# Nanobody design against the PH1700 Toprim domain

The target is the Toprim domain of UPF0292 protein PH1700 from Pyrococcus horikoshii.

Target sequence: EGAIIVEGARDEASLRKLGVRAEIIKLSRLPLPEVALIASEYDEVMILTDLDRKGEELARKLAWYLEGYGCKVDTETRREL

Starting nanobody, numbered sequentially rather than by an antibody scheme: EVQLLESGGGEVQPGGSLRLSCAASGFTISTNAVSWYRQAPGKQREWVSVILSSGRLRYAESVKGRFTISRDNAKNTLYLQMSSLRAEDTAVYYCAKQEPGDYYDMYRYWGQGTLVTVKP

The two are predicted to dock like this:
Amino acid sequence: EGAIIVEGARDEASLRKLGVRAEIIKLSRLPLPEVALIASEYDEVMILTDLDRKGEELARKLAWYLEGYGCKVDTETRREL
Amino acid sequence: EVQLLESGGGEVQPGGSLRLSCAASGFTISTNAVSWYRQAPGKQREWVSVILSSGRLRYAESVKGRFTISRDNAKNTLYLQMSSLRAEDTAVYYCAKQEPGDYYDMYRYWGQGTLVTVKP
Repeated sequence: EGAIIVEGARDEASLRKLGVRAEIIKLSRLPLPEVALIASEYDEVMILTDLDRKGEELARKLAWYLEGYGCKVDTETRREL
Repeated sequence: EVQLLESGGGEVQPGGSLRLSCAASGFTISTNAVSWYRQAPGKQREWVSVILSSGRLRYAESVKGRFTISRDNAKNTLYLQMSSLRAEDTAVYYCAKQEPGDYYDMYRYWGQGTLVTVKP
């Protein structure tokens, strides 16, 4: 069972149109450690932030927190999309 | 500047209990994400538990139901109450402050560790 972290509602809507059924967690007003903790409840977490510099930094920070919480993280799919 | 000092380790029989403490200085525990990790001989350090500034917390599956993380903000101290201890819980236990760093380099600040030995 996995979760996907996205930056916002448009990203969520796009994934749902593609038939994605995984839990989608939107970056919102919560601090990054909180978002990562919520996502860490899932066996695997994919991070799909935007491909700009800000999105790259967000992905690195989220992965660092998630790995620090013992969670398996996929950041490679972000680069392929 | 940032310092973390673990204590409370020792030898215990299977099924026993211990309470670990982590006295922090140079930062405020209540406004940071703080964690426990452990490292058994010959193994990689593994995450045990975390408590966030919000009070939200999580445990590794291997310790869930047996370990309780908590903090005393007045004493700036993090705790790990361990019960129903098993031989596989034998490890050096570390507390850590999780911080992303000033650049895109990220760190965890670590204590020196406290040894917990659960006799076979």

All structures and binding effects here are computed predictions, and experiments might show otherwise.

## CDR3 and CDR2 along the target's helices

Trial 1 makes Pro100→Gly + Tyr107→Leu in CDR3 of the starting nanobody, our first reference. Both original residues graze target Trp64, and the proline also brushes Tyr65. The variant ranks worse. It cannot be placed reliably on the target; glycine may loosen the loop, but the replacements are not separated.

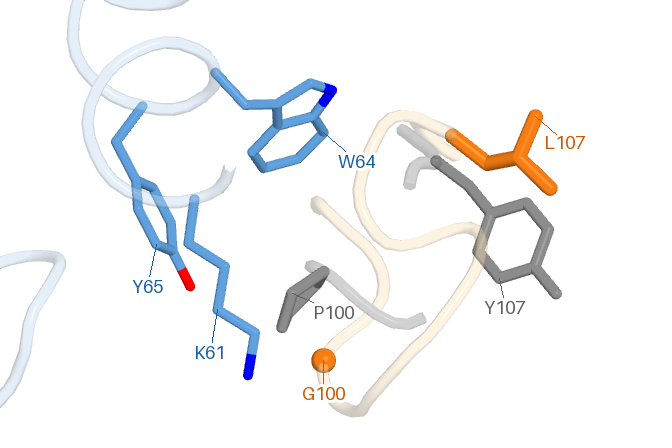
Pro100→Gly + Tyr107→Leu on the earlier pose near target Lys61, Trp64 and Tyr65, with old side chains gray, new ones orange and target residues blue. The close-ups each come from a single predicted structure, whose polar contacts are dashed; a bond that most other predictions lack is treated as absent in the text.

Trial 2 combines Ser53→Asn + Leu57→Phe + Arg108→Tyr. In CDR2, Ser53 has no lasting contact and Leu57 skims target Leu37, while CDR3's Arg108 lies against target Trp64 and hydrogen-bonds to its backbone. Predicted binding falls sharply. No dependable pose emerges, and losing the arginine's hold is one plausible cause.

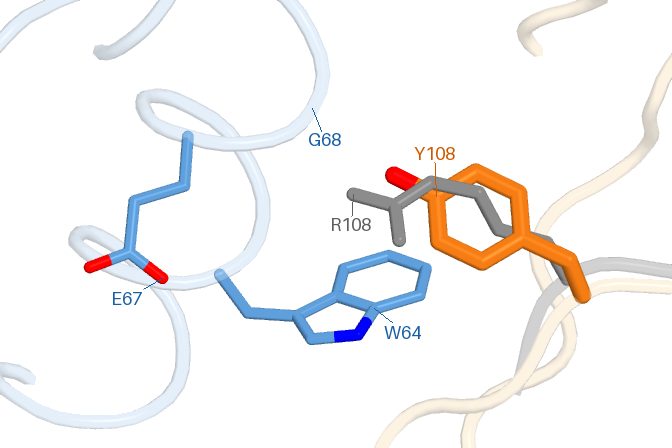
Arg108→Tyr on the earlier pose, beside target Trp64, Glu67 and Gly68.

Trial 3 makes Tyr107→Gln alone, replacing a ring at the edge of target Trp64. The ranking is essentially unchanged. Glutamine keeps the same faint contact, suggesting that the ring contributes little.

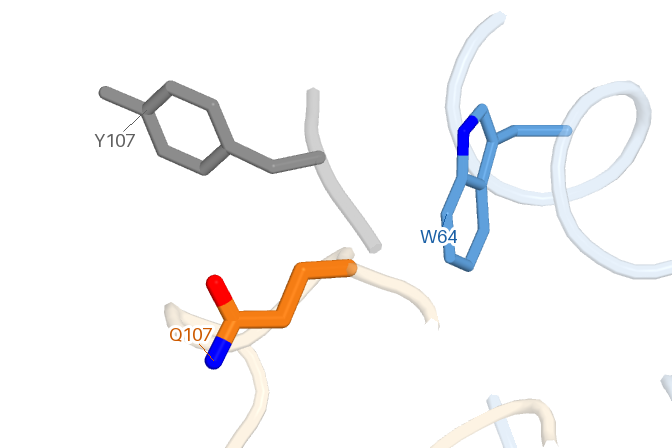
Tyr107→Gln beside target Trp64.

Trial 4 is Arg58→Ser + Met106→Ile + Arg108→Glu. CDR2's Arg58 rests against target Leu37, Ser40 and Glu41, hydrogen-bonding to Ser40. In CDR3, Met106 leans on target Lys61 and Trp64, and Arg108 holds that same tryptophan. This is a far poorer predicted binder, with no trustworthy placement. Removing two arginines and adding a carboxylate probably suits this acid-rich surface badly.

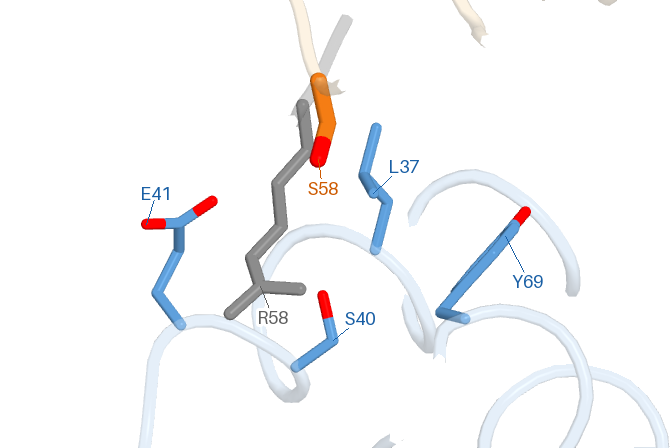
Arg58→Ser with target Leu37, Ser40, Glu41 and Tyr69.

Trial 5 introduces Ser54→Leu + Gln98→Ile + Pro100→Trp. The CDR2 serine hydrogen-bonds to target Glu34, the CDR3 glutamine sits against target Trp64, and the proline grazes target Trp64 and Tyr65. The combination is computed to be strongly unfavorable. Its pose is uncertain, so lost polar groups and crowding by the new tryptophan are only candidate explanations.

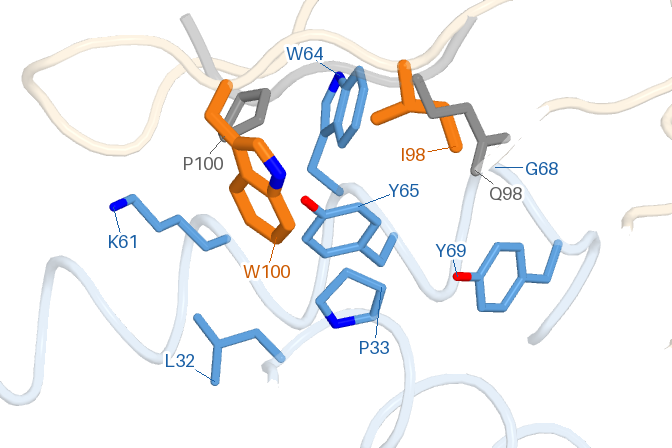
Gln98→Ile + Pro100→Trp on the earlier pose, near target Pro33, Trp64, Tyr65 and Tyr69.

Trial 6 tries Val50→Leu + Arg58→Asp + Pro100→Leu. CDR2's Val50 meets target Tyr69, the arginine bonds to target Ser40, and the proline makes only glancing contacts. The modelled interaction gets much weaker, leaving no convincing pose. An aspartate near target Glu41 could be repelled, though either leucine may also interfere.

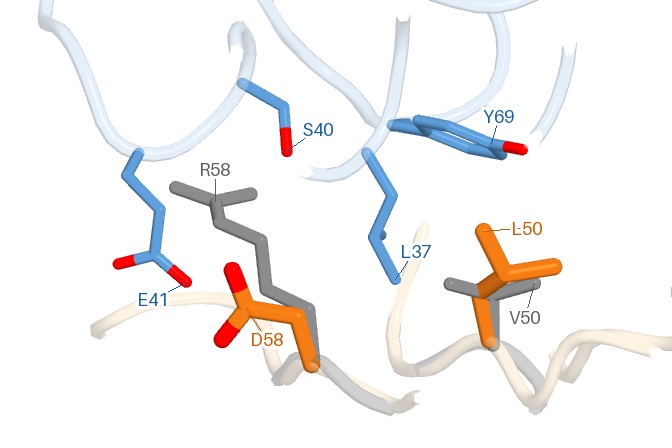
Val50→Leu + Arg58→Asp on the earlier pose, with target Leu37, Ser40, Glu41 and Tyr69.

## CDR3 around target Trp64 and Tyr65

Trial 7 makes Tyr107→Lys, again replacing the ring that skims target Trp64. The replacement is predicted to boost binding, and this design becomes the reference. Lysine hardly reaches the tryptophan either, but the nanobody shifts. Its Ala33 now meets target Tyr69, its Leu52 moves from target Pro33 to Ser40, and its Ser54 bonds to target Glu41. Framework Tyr37 loses its hydrogen bond to the target's Gly68 backbone. Since glutamine made no difference here, the positive charge may matter more than removal of the ring.

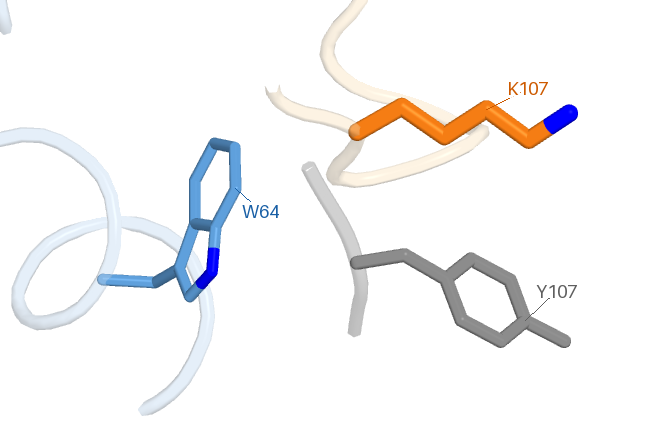
Tyr107→Lys beside target Trp64.

Trial 8 pairs Leu52→Ala + Tyr103→Trp. The CDR2 leucine contacts target Ser40 and Tyr69, while the CDR3 tyrosine lies among target Leu32, Pro33, Lys61 and Tyr65. The pair ranks about level with the reference and is not kept. In a shifted pose, alanine only brushes target Glu34 and Leu37, while tryptophan covers target Lys61, Trp64 and Tyr65. Gains and losses may cancel.

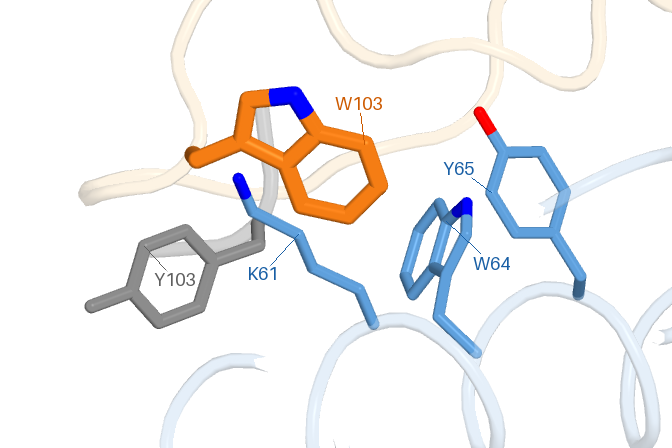
Tyr103→Trp with target Lys61, Trp64 and Tyr65, the old binder overlaid on the new pose.

Trial 9 makes Pro100→Val + Asp102→Ser, at CDR3 positions that both lightly touch target Pro33 and Tyr65. The modelled interaction gets stronger, and both replacements carry forward. Valine grazes target Pro33 and Tyr69, and serine keeps the aspartate's faint contacts, so contacts explain little. Shedding a negative charge or freeing the backbone from proline might help.

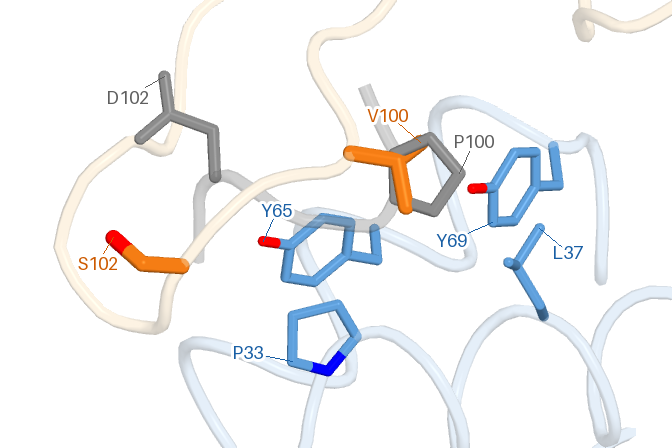
Pro100→Val + Asp102→Ser near target Pro33, Leu37, Tyr65 and Tyr69.

Trial 10 applies Lys107→Tyr, restoring the original residue where lysine just reaches target Trp64. The variant ranks far worse. Tyrosine's contact is equally slight, but the pose moves: binder Ala33 leaves target Tyr69, and framework Trp47 loses its bond to the target's Gly68 backbone. This again suggests that lysine acts indirectly, perhaps through charge.

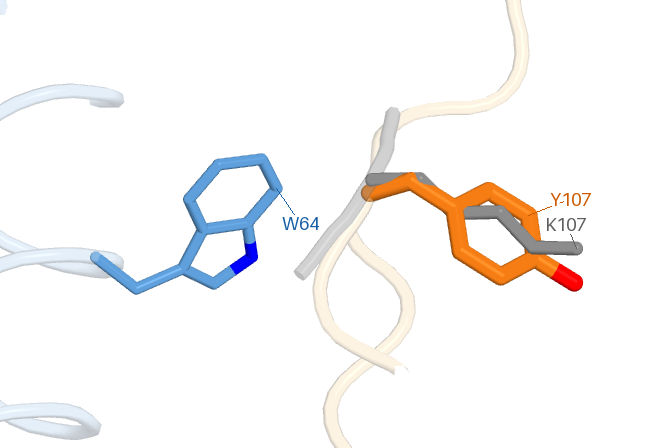
Lys107→Tyr beside target Trp64, the old binder overlaid on the new pose.

## Target Glu41 and the middle of CDR3

Trial 11 brings Arg56→Asn + Gly101→Arg + Tyr103→Ala. CDR2's Arg56 forms a salt bridge with target Glu41 and bonds to its backbone. The glycine skims target Pro33, and the tyrosine now only brushes target Leu32 and Lys61. The result is a better predicted binder and the new reference.

Asparagine hydrogen-bonds to target Glu41, the new arginine grazes target Pro33, and the alanine's backbone bonds to target Lys61. Binder Ser35 gains a bond to the target's Gly68 backbone, while binder Gln98 and Met106 come off target Trp64. Smaller side chains at 56 and 103 may permit closer seating, but no single replacement can take the credit.

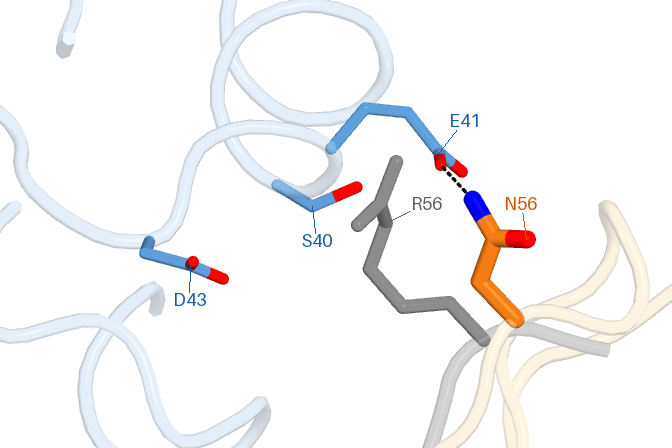
Arg56→Asn with target Ser40, Glu41 and Asp43.

Trial 12 is Ser54→Gly + Tyr104→Pro. The serine hydrogen-bonds to target Glu41, and the CDR3 tyrosine lightly touches target Lys54, Glu57 and Lys61. The pair is predicted to diminish binding greatly. Neither new residue holds a contact, and binder Ser35 and Trp47 lose their bonds to target Gly68. The missing hydroxyl, a loop distorted by proline, or both could be responsible.

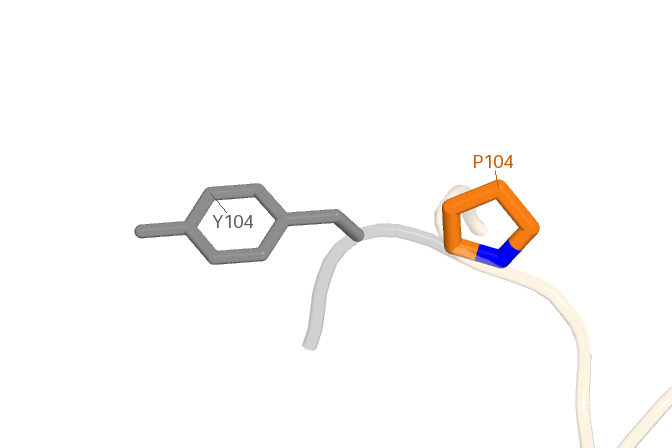
Tyr104→Pro, the old binder overlaid on the new pose, with no target residue near enough to draw.

## The target helix from Lys61 to Tyr69

Trial 13 combines Gln98→Ser + Ser102→Phe + Ala103→Asp. The glutamine now nestles against target Tyr65, Gly68 and Tyr69, bonding to the Tyr65 backbone. The serine skims target Leu32, and the alanine's backbone bonds to target Lys61. The modelled interaction weakens greatly. Binder Ser98 contacts only target Gly68, bonding to its backbone, while the phenylalanine and aspartate graze target Glu34 and Pro33, respectively. The lost bonds to target Tyr65 and Lys61 may matter, as may the added negative charge.

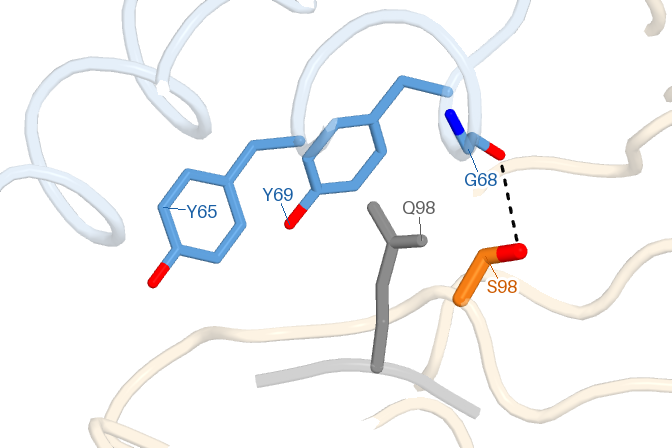
Gln98→Ser with target Tyr65, Gly68 and Tyr69.

Trial 14 makes Ala33→Leu in CDR1, where alanine sits against target Tyr69. Predicted binding is about the same, so the reference stays. Leucine reaches target Tyr65 as well, but the pose shifts, and binder Tyr37 replaces Ser35 and Trp47 in bonding to target Gly68. The extra packing may simply offset that rearrangement.

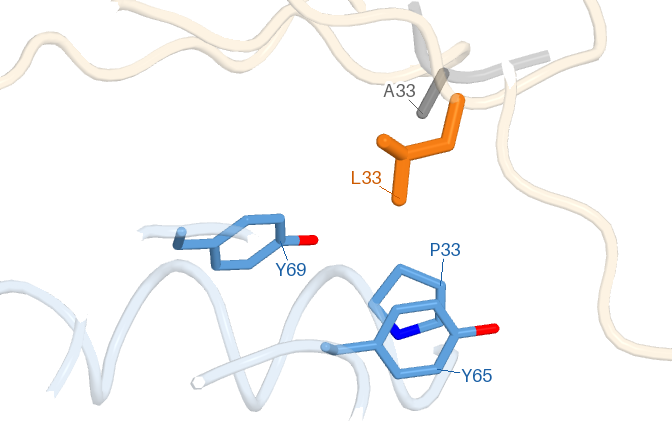
Ala33→Leu with target Pro33, Tyr65 and Tyr69, the old binder overlaid on the new pose.

Trial 15 tries Gln98→Asp alone, changing the side chain lodged against target Tyr65, Gly68 and Tyr69. It is computed to be roughly neutral and is not kept. The nanobody shifts, aspartate lies against target Trp64 and bonds to Tyr69, and binder Tyr37 again takes over at target Gly68. These alternative contacts seem to compensate, so negative charge is not penalized everywhere.

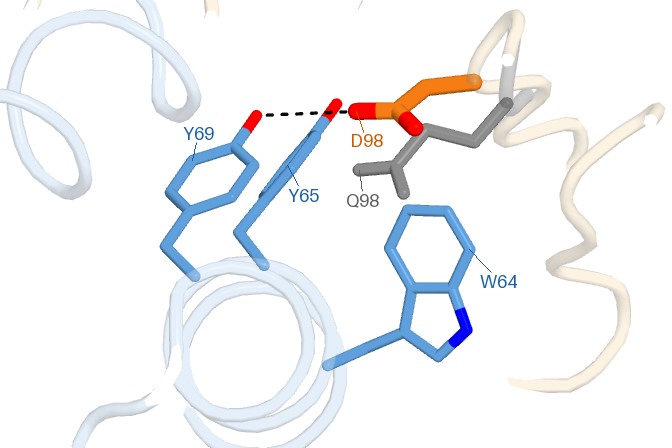
Gln98→Asp with target Trp64, Tyr65 and Tyr69, the old binder overlaid on the new pose.

Trial 16 pairs Val100→Tyr + Arg108→Lys. The valine now fits among target Leu32, Pro33 and Tyr65, its backbone bonding to that tyrosine, while the arginine still holds target Trp64. The design ranks far worse. In a shifted pose, the new tyrosine lies against target Lys61, lysine touches target Trp64 without the backbone bond, and binder Ser35 and Trp47 release target Gly68. Tyrosine may be too large for the valine's niche, and lysine may not reproduce arginine's bonding geometry.

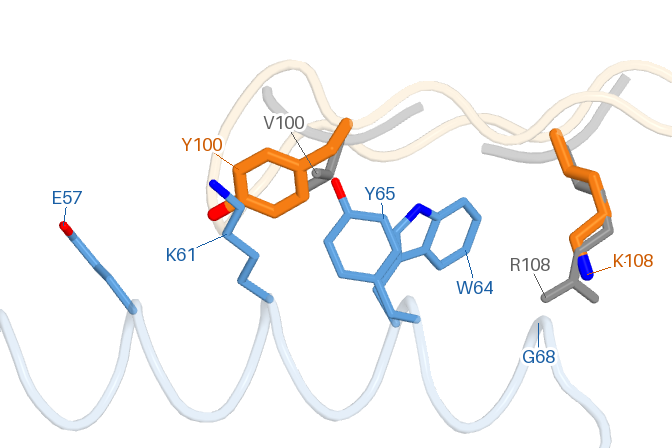
Val100→Tyr + Arg108→Lys near target Lys61, Trp64 and Tyr65, the old binder overlaid on the new pose.

## The whole interface

The best design comes from trial 11 and carries Arg56→Asn + Pro100→Val + Gly101→Arg + Asp102→Ser + Tyr103→Ala + Tyr107→Lys. It ranks far better than the start, and its interface is predicted with moderate confidence.

Final sequence: EVQLLESGGGEVQPGGSLRLSCAASGFTISTNAVSWYRQAPGKQREWVSVILSSGNLRYAESVKGRFTISRDNAKNTLYLQMSSLRAEDTAVYYCAKQEVRSAYDMKRYWGQGTLVTVKP

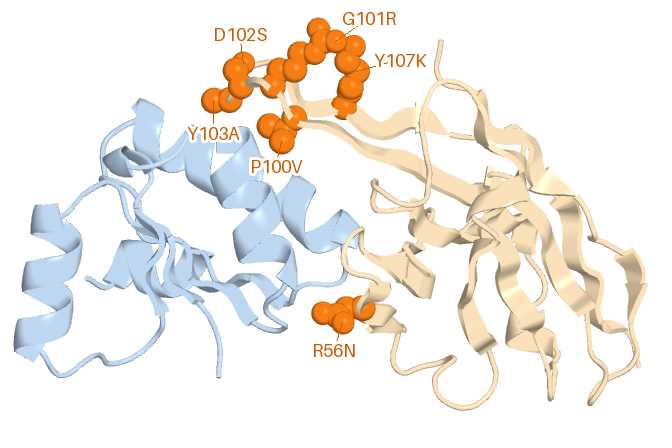
The final complex, target pale blue and binder pale orange, with side chains that differ from the start as orange spheres.

The predictions favor a binder that surrounds target Tyr69 with nonpolar side chains, here Ala33, Trp47, Val50 and Leu52, and offers hydrogen bonds to the target's Gly68 backbone. In CDR2, they favor polar Ser54 and Asn56 facing target Glu41, with Arg58 bonding to nearby target backbone and pairing with target Asp43. In CDR3, they favor Gln98, compact Val100 and flexible Met106 around target Tyr65, and Arg108 on target Trp64. Lysine at binder position 107 is the only gain isolated by single replacements, despite its slight contact.

The predictions argue against replacing binder Ser54, Arg58 or Arg108, or putting a large aromatic at 100 or proline at 104, although each warning comes from combined replacements. They generally favor keeping positive charge, while tolerating aspartate at 98 and leucine at 33.